# Changing a nanobody one residue at a time against a Romboutsia DUF3343 protein

The target was a DUF3343 domain-containing protein from Romboutsia, possibly a single domain of it: MNEMYIVSFNSTHHAIRLDKLLSEASVRATTLPTPREITASCGISIRFLYDDIDKVKNTLIENSVEYKGIYKITRLENGSKKVENID

The starting nanobody, numbered sequentially like the target, was: QVQLVESGGGLVQAGGTLKLSCAASGSIFIFNEMAWYRQAPGKQRELVASIRALGHKTYADSVKGRFTISKDNAENTLYLRMNSLKPEDTAVYYCKASLYLDFEDYDYWGQGTQVTVSS

The two are predicted to dock like this:
Amino acid sequence: MNEMYIVSFNSTHHAIRLDKLLSEASVRATTLPTPREITASCGISIRFLYDDIDKVKNTLIENSVEYKGIYKITRLENGSKKVENID
Amino acid sequence: QVQLVESGGGLVQAGGTLKLSCAASGSIFIFNEMAWYRQAPGKQRELVASIRALGHKTYADSVKGRFTISKDNAENTLYLRMNSLKPEDTAVYYCKASLYLDFEDYDYWGQGTQVTVSS
């Protein structure tokens, strides 16, 4: 509800690789633009459910998928977002 | 309001072919994932095939090589081409569409279309 979890990427290629691997593993995931709170440049991220975090991390490691970071993003009452690196 | 309407089901002999369609309306967003599920009497609903917004397709092992999922984004229509049908494929087939926004998830289901494969 007020929090989401993402893997961010500098490369569209690696984001597409993770999306494919998670689809094959029946892990719910979707692409979104990387939040500006993480980077000022263009980027792509994949949102996943927290219950799948270990599966996502293992997939990244086992397949040598390059990524920028793994983050928890919390929507605050004032409309701003809190970003935590949880890698 | 998002609506999903399936069509193309029916009665077919084993070895036959059917093409299911699912017309989606009411969304200003492209769905993150669309899928076909099926449910035979007395069984749990199971995933048959899915297609993600980036184009990756996934199939249940029982249908690999026989079924093909595709999507026409211009018509906002999902398809399932079913070849080499078997009596075991007899089920109600459901269309599902998923829309994932930043903090909100929405799943939509169609009413289903019956597929019956006679031996």

Every structure and verdict on binding below came from prediction, and none was measured.

Step 1. Glutamate in place of His56, in the binder's CDR2, made binding much less likely, by the model. The histidine had rested against Lys20, Ser23 and Glu24 on a target helix, and the variant could not be placed with confidence. Although glutamate might have paired with Lys20, it may have suffered from repulsion by Glu24 or from the loss of the ring's packing. The starting design remained the baseline.

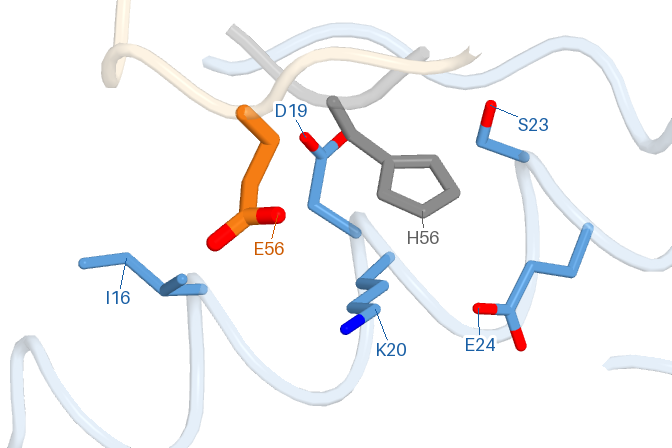
Glutamate in place of binder His56, with the old side chain gray, the new one orange, and target residues including Lys20, Ser23 and Glu24 blue. These views use one predicted model apiece and draw its polar contacts as dashes; the text goes by what most predictions agree on, which may be fewer bonds.

Step 2. With asparagine in place of Phe103, in CDR3, the model judged the nanobody less likely to bind. The phenylalanine had lain against the target's Asn2, Glu3, Met4 and Arg75. No reliable pose emerged for the variant, but a small polar amide would plausibly cover less of that surface than an aromatic ring. The change was dropped.

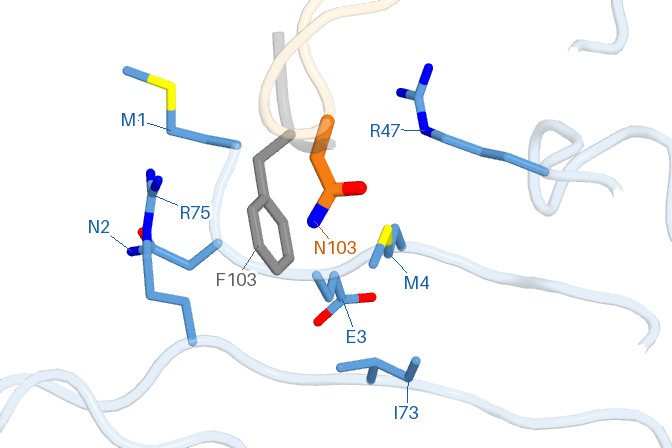
Asparagine in place of binder Phe103, laid onto the baseline pose near target Asn2, Glu3, Met4 and Arg75.

Step 3. Isoleucine in place of the binder's Phe103 lowered the predicted likelihood of binding. This variant also lacked a dependable pose, so its contacts could not be read. Because isoleucine is hydrophobic too, the result suggested that the patch around target Met4 and Arg75 called for the reach or flat face of the ring as well. Phe103 stayed.

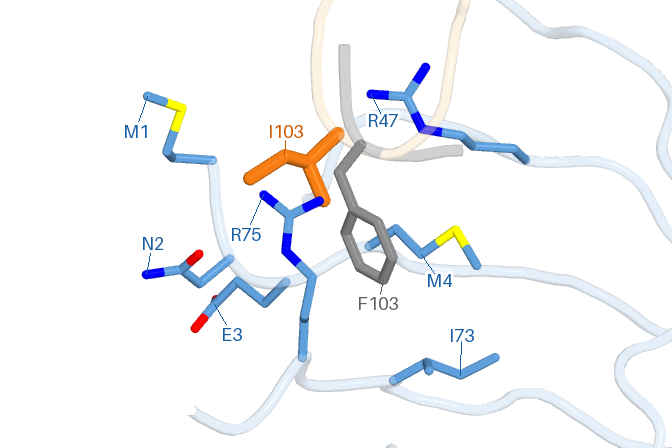
Isoleucine in place of binder Phe103, laid onto the baseline pose near target Asn2, Glu3, Met4 and Arg75.

Step 4. Histidine in place of Arg52, in CDR2, left the binder less likely to bind, by the model. Arginine had formed a salt bridge with target Asp19, leaned on Ser23, and hydrogen-bonded to the backbone of Val27 and Ala29. Histidine is shorter and mostly neutral, so it probably could not sustain that network, though its placement was too uncertain to confirm this. The baseline was unchanged.

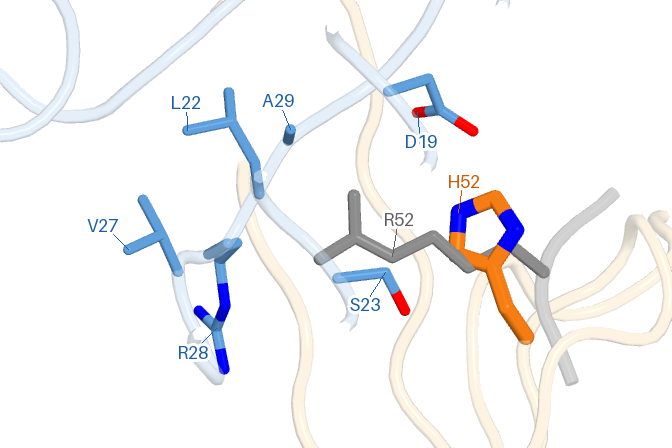
Histidine in place of binder Arg52, with target Asp19, Ser23, Val27 and Ala29.

Step 5. A variant with phenylalanine in place of the binder's Arg52 came out less likely to bind in the prediction. The model found no trustworthy arrangement for it. A phenyl ring offers bulk, but no charge for target Asp19 and no hydrogen-bond donor for the target backbone, which pointed to arginine's polar tip as the useful feature. Arg52 was retained.

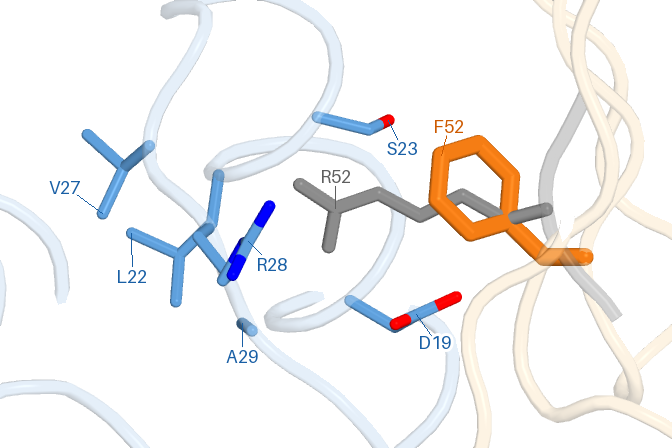
Phenylalanine in place of binder Arg52, with target Asp19, Ser23, Val27 and Ala29.

Step 6. Tyrosine in place of Leu54, in CDR2, left the modelled chance of binding about the same. Leucine had touched the target's Ile16, Asp19 and Thr31, whereas tyrosine kept only Thr31. The contacts did not explain why that loss carried no evident cost. The baseline kept its leucine.

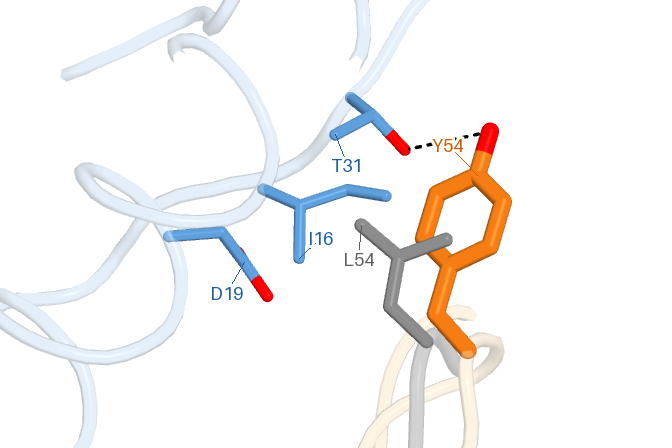
Tyrosine in place of binder Leu54, with target Ile16, Asp19 and Thr31.

Step 7. With serine in place of Tyr100, in CDR3, the nanobody was more likely to bind, by the model. Tyrosine had hydrogen-bonded to target Arg28 and stretched along Arg28, Ala29 and Thr30, while serine only grazed Thr30 and Arg47. Hydrogen bonds from binder Asn32 to target Thr30 and from binder Arg52 to the backbone of target Val27 also disappeared. These losses did not account for an improvement, although the tyrosine may have fitted awkwardly where it lay. Ser100 entered the baseline.

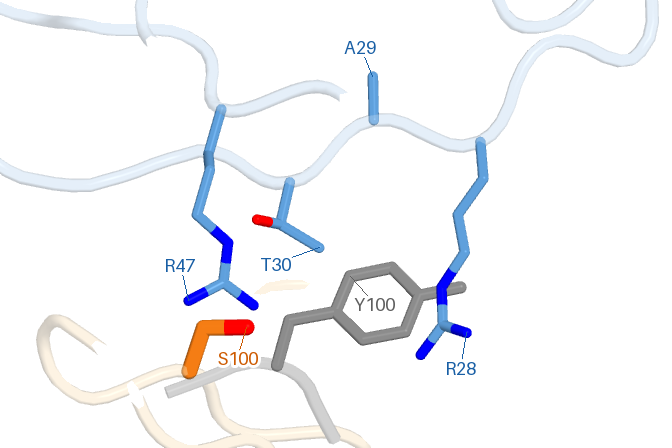
Serine in place of binder Tyr100, with target Arg28, Ala29, Thr30 and Arg47.

Step 8. Serine in place of Asn32, in CDR1, raised the predicted likelihood of binding. Asparagine had sat against target Thr30, and serine made no lasting contact with the target. However, the neighbouring binder residue, Phe31, now settled onto the target strand at Thr31, Leu32 and Pro33. Shortening one side chain may have let the ring beside it approach a largely nonpolar surface. Ser32 was carried forward with Ser100.

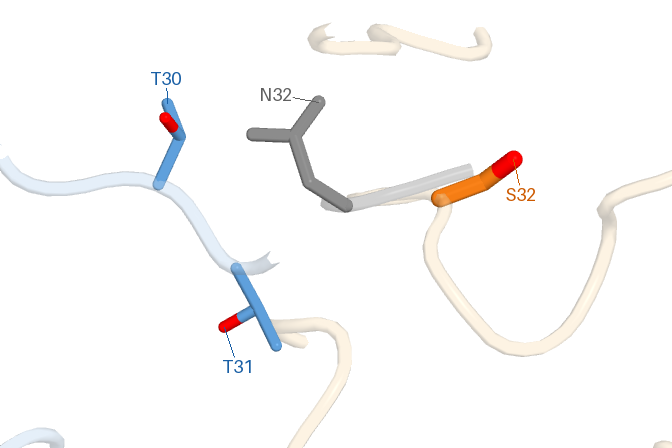
Serine in place of binder Asn32, with target Thr30 and Thr31.

Step 9. Phenylalanine in place of the binder's Ser100 gave a design that the model found more likely to bind. In the current baseline, serine had hydrogen-bonded to target Thr30; the ring instead nestled against Met4, Leu32 and Arg47, a different patch from the one the original tyrosine had occupied. Covering the nonpolar methionine and leucine was a plausible source of the gain, although the rest of CDR3 also rearranged its contacts. Binder Asp102 lost its backbone hydrogen bond to target Arg47 and its salt bridge with Lys81, and its backbone bonded to Arg75 instead. Binder Glu104 traded a salt bridge with target Arg75 for a hydrogen bond to the backbone of Met1. The baseline now carried Ser32 and Phe100.

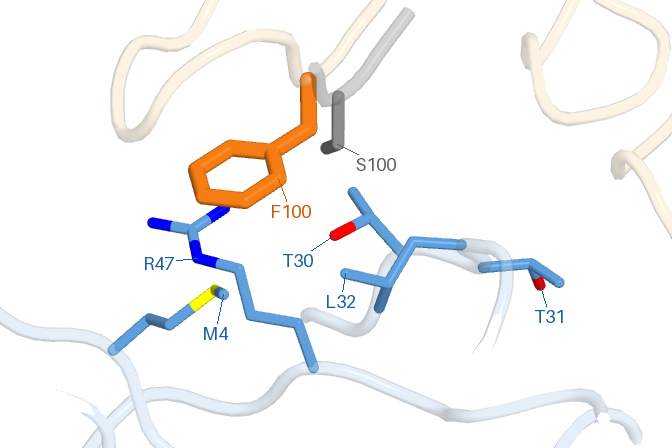
Phenylalanine in place of binder Ser100, with target Met4, Thr30, Leu32 and Arg47.

Step 10. Glutamate in place of the binder's Phe103 made predicted binding far less likely. By now the ring had been touching target Ile73 and Lys81 as well as Asn2, Glu3, Met4 and Arg75. The variant had no convincing pose. The nearby positive charges apparently could not compensate for removing the ring and putting a carboxylate near Met4, Ile73 and Glu3. The change was discarded.

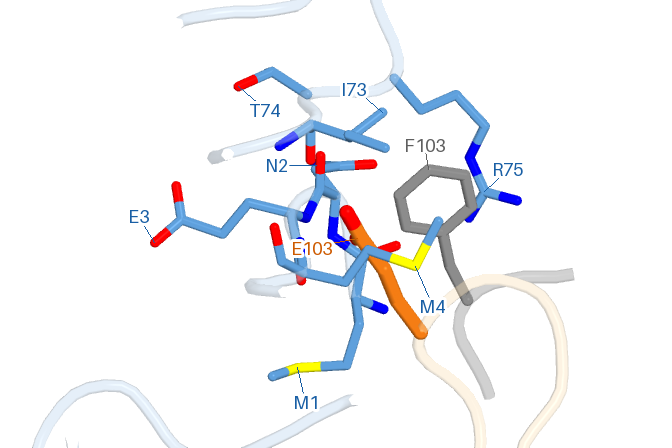
Glutamate in place of binder Phe103, laid onto the baseline pose near target Glu3, Met4, Ile73 and Arg75.

Step 11. With arginine in place of Leu54, the binder was much less likely to bind, by the model. Leucine had been tucked among the target's Ala15, Ile16, Asp19, Thr31 and Ile44, of which arginine reached only Thr31, and the nanobody shifted. Binder Arg52 gained contacts with target Val27 and Ala29, and binder Thr58 hydrogen-bonded to target Ser23, but binder Phe31 came away from its strand. A long, charged side chain probably suited this mostly nonpolar site poorly. Leu54 was kept.

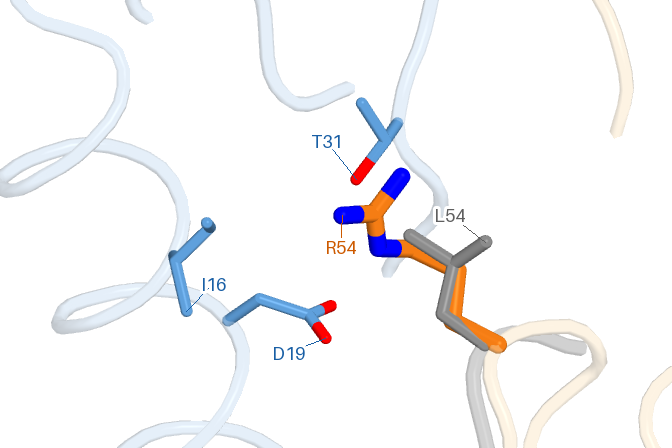
Arginine in place of binder Leu54, with the old binder laid onto the new pose near target Ile16, Asp19 and Thr31.

Step 12. Serine in place of Ala53, in CDR2, reduced the modelled chance of binding. Alanine's simple packing against target Thr31 became a hydrogen bond to the same residue. A hydroxyl must give up water to enter an interface, and the new bond may not have repaid that cost. The baseline stood.

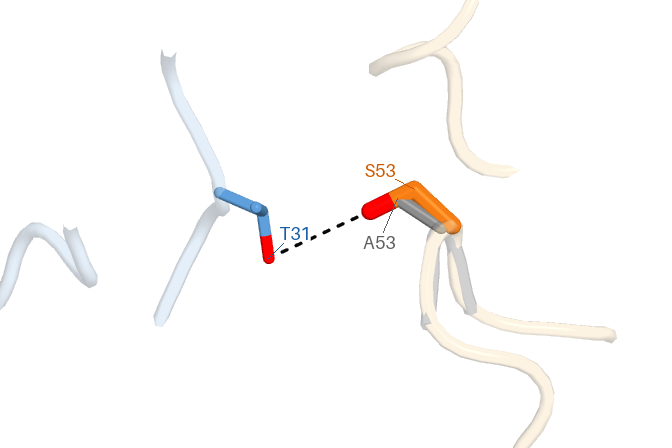
Serine in place of binder Ala53, with target Thr31.

Step 13. Given serine in place of Phe103, the nanobody became far less likely to bind in the prediction. Its position on the target was uncertain. So small a side chain would presumably have left the surface around target Met4, Ile73 and Arg75 uncovered, in keeping with the earlier replacements here. The change was not adopted.

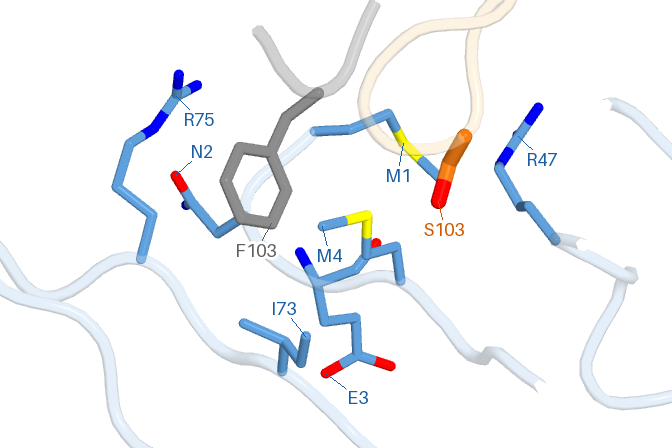
Serine in place of binder Phe103, laid onto the baseline pose near target Glu3, Met4, Ile73 and Arg75.

Step 14. Glutamine in place of the binder's Arg52 sharply lowered the likelihood of binding, by the model. Arginine had held its salt bridge with target Asp19, its contact with Ser23 and its hydrogen bond to the Ala29 backbone; glutamine merely brushed these residues. Binder Glu104 also lost its bond to target Met1. Since glutamine can donate hydrogen bonds, the likely missing features were arginine's length and positive charge. Arg52 remained.

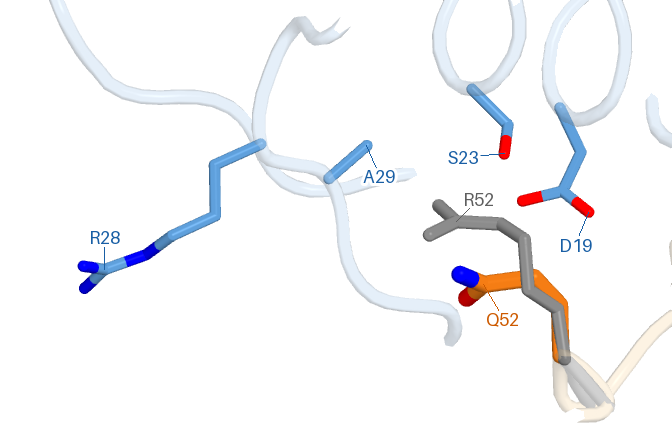
Glutamine in place of binder Arg52, with target Asp19, Ser23, Arg28 and Ala29.

Step 15. Isoleucine in place of the binder's Phe103, tried this time on the baseline with Ser32 and Phe100, was much less likely to bind according to the model. Isoleucine still met target Asn2, Met4 and Arg75, but not Glu3, Ile73 or Lys81. Binder Asp102 regained a salt bridge with target Lys81, while binder Glu104 let go of target Met1. The smaller footprint supported the inference that the ring's breadth mattered, and the baseline kept Phe103.

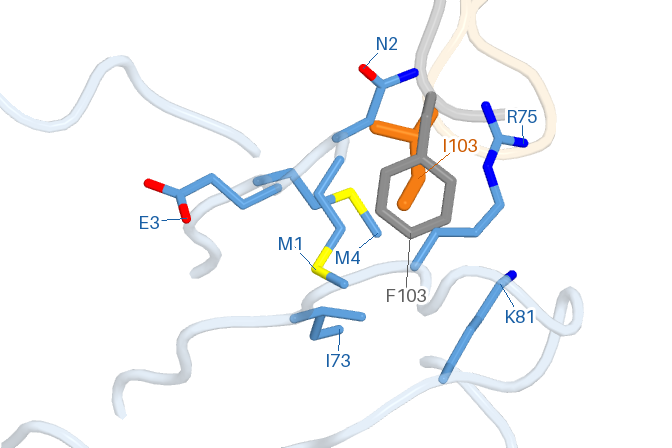
Isoleucine in place of binder Phe103, with target Asn2, Glu3, Met4, Ile73, Arg75 and Lys81.

Step 16. Phenylalanine in place of the binder's Leu54 made binding less likely, by the model. The ring preserved contact with target Ile16, Asp19, Thr31 and Ile44 but missed Ala15, and binder Ala53 no longer rested on target Thr31. A larger, stiffer side chain may have fitted less snugly and displaced its neighbour. Tyrosine had been tolerated in step 6, but on a baseline where leucine was less extensively engaged. The change was set aside.

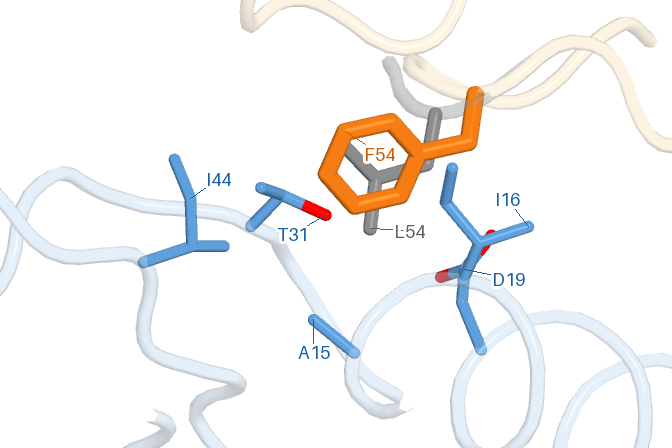
Phenylalanine in place of binder Leu54, with target Ala15, Ile16, Asp19, Thr31 and Ile44.

The best design was the one from step 9, with serine in place of Asn32 and phenylalanine in place of Tyr100. By the model, it was far more likely to bind than the starting nanobody, although confidence in its interface was only moderate.

Its sequence was: QVQLVESGGGLVQAGGTLKLSCAASGSIFIFSEMAWYRQAPGKQRELVASIRALGHKTYADSVKGRFTISKDNAENTLYLRMNSLKPEDTAVYYCKASLFLDFEDYDYWGQGTQVTVSS

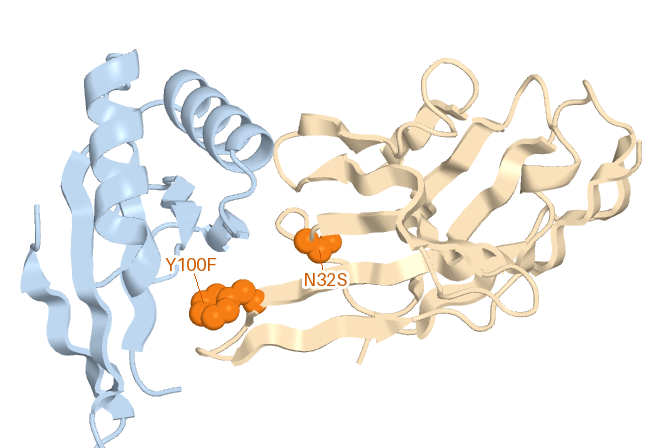
The whole final complex, with the target pale blue, the binder pale orange, and the binder's Ser32 and Phe100 side chains as orange spheres.

Against this target, the predictions favored a binder that combined well-fitted nonpolar packing with a charged anchor. In CDR2, that anchor was Arg52, reaching target Asp19 and the backbone of Ala29. Beside it, they preferred alanine to serine at binder position 53, a compact leucine at 54 for the site around target Ala15, Ile16 and Ile44, and histidine to glutamate at 56. In CDR3, they favored phenylalanine at both 100 and 103, the former against target Met4, Leu32 and Arg47, and the latter spanning the target's first residues and Ile73, Arg75 and Lys81. In CDR1, a small serine at 32 was preferred, probably because it let binder Phe31 lie on the target strand. Binder Asp102 and Asp105 formed salt bridges with target Arg75 and Arg47, respectively, though no step tested them.

The predictions argued against smaller or nonaromatic residues at binder position 103, neutral replacements for Arg52, a negative charge at 56, and a positive charge or, in the improved design, a bulky ring at 54. They also gave little reason to add hydrogen bonds for their own sake, tending instead to favor side chains whose shape suited the target's nonpolar patches.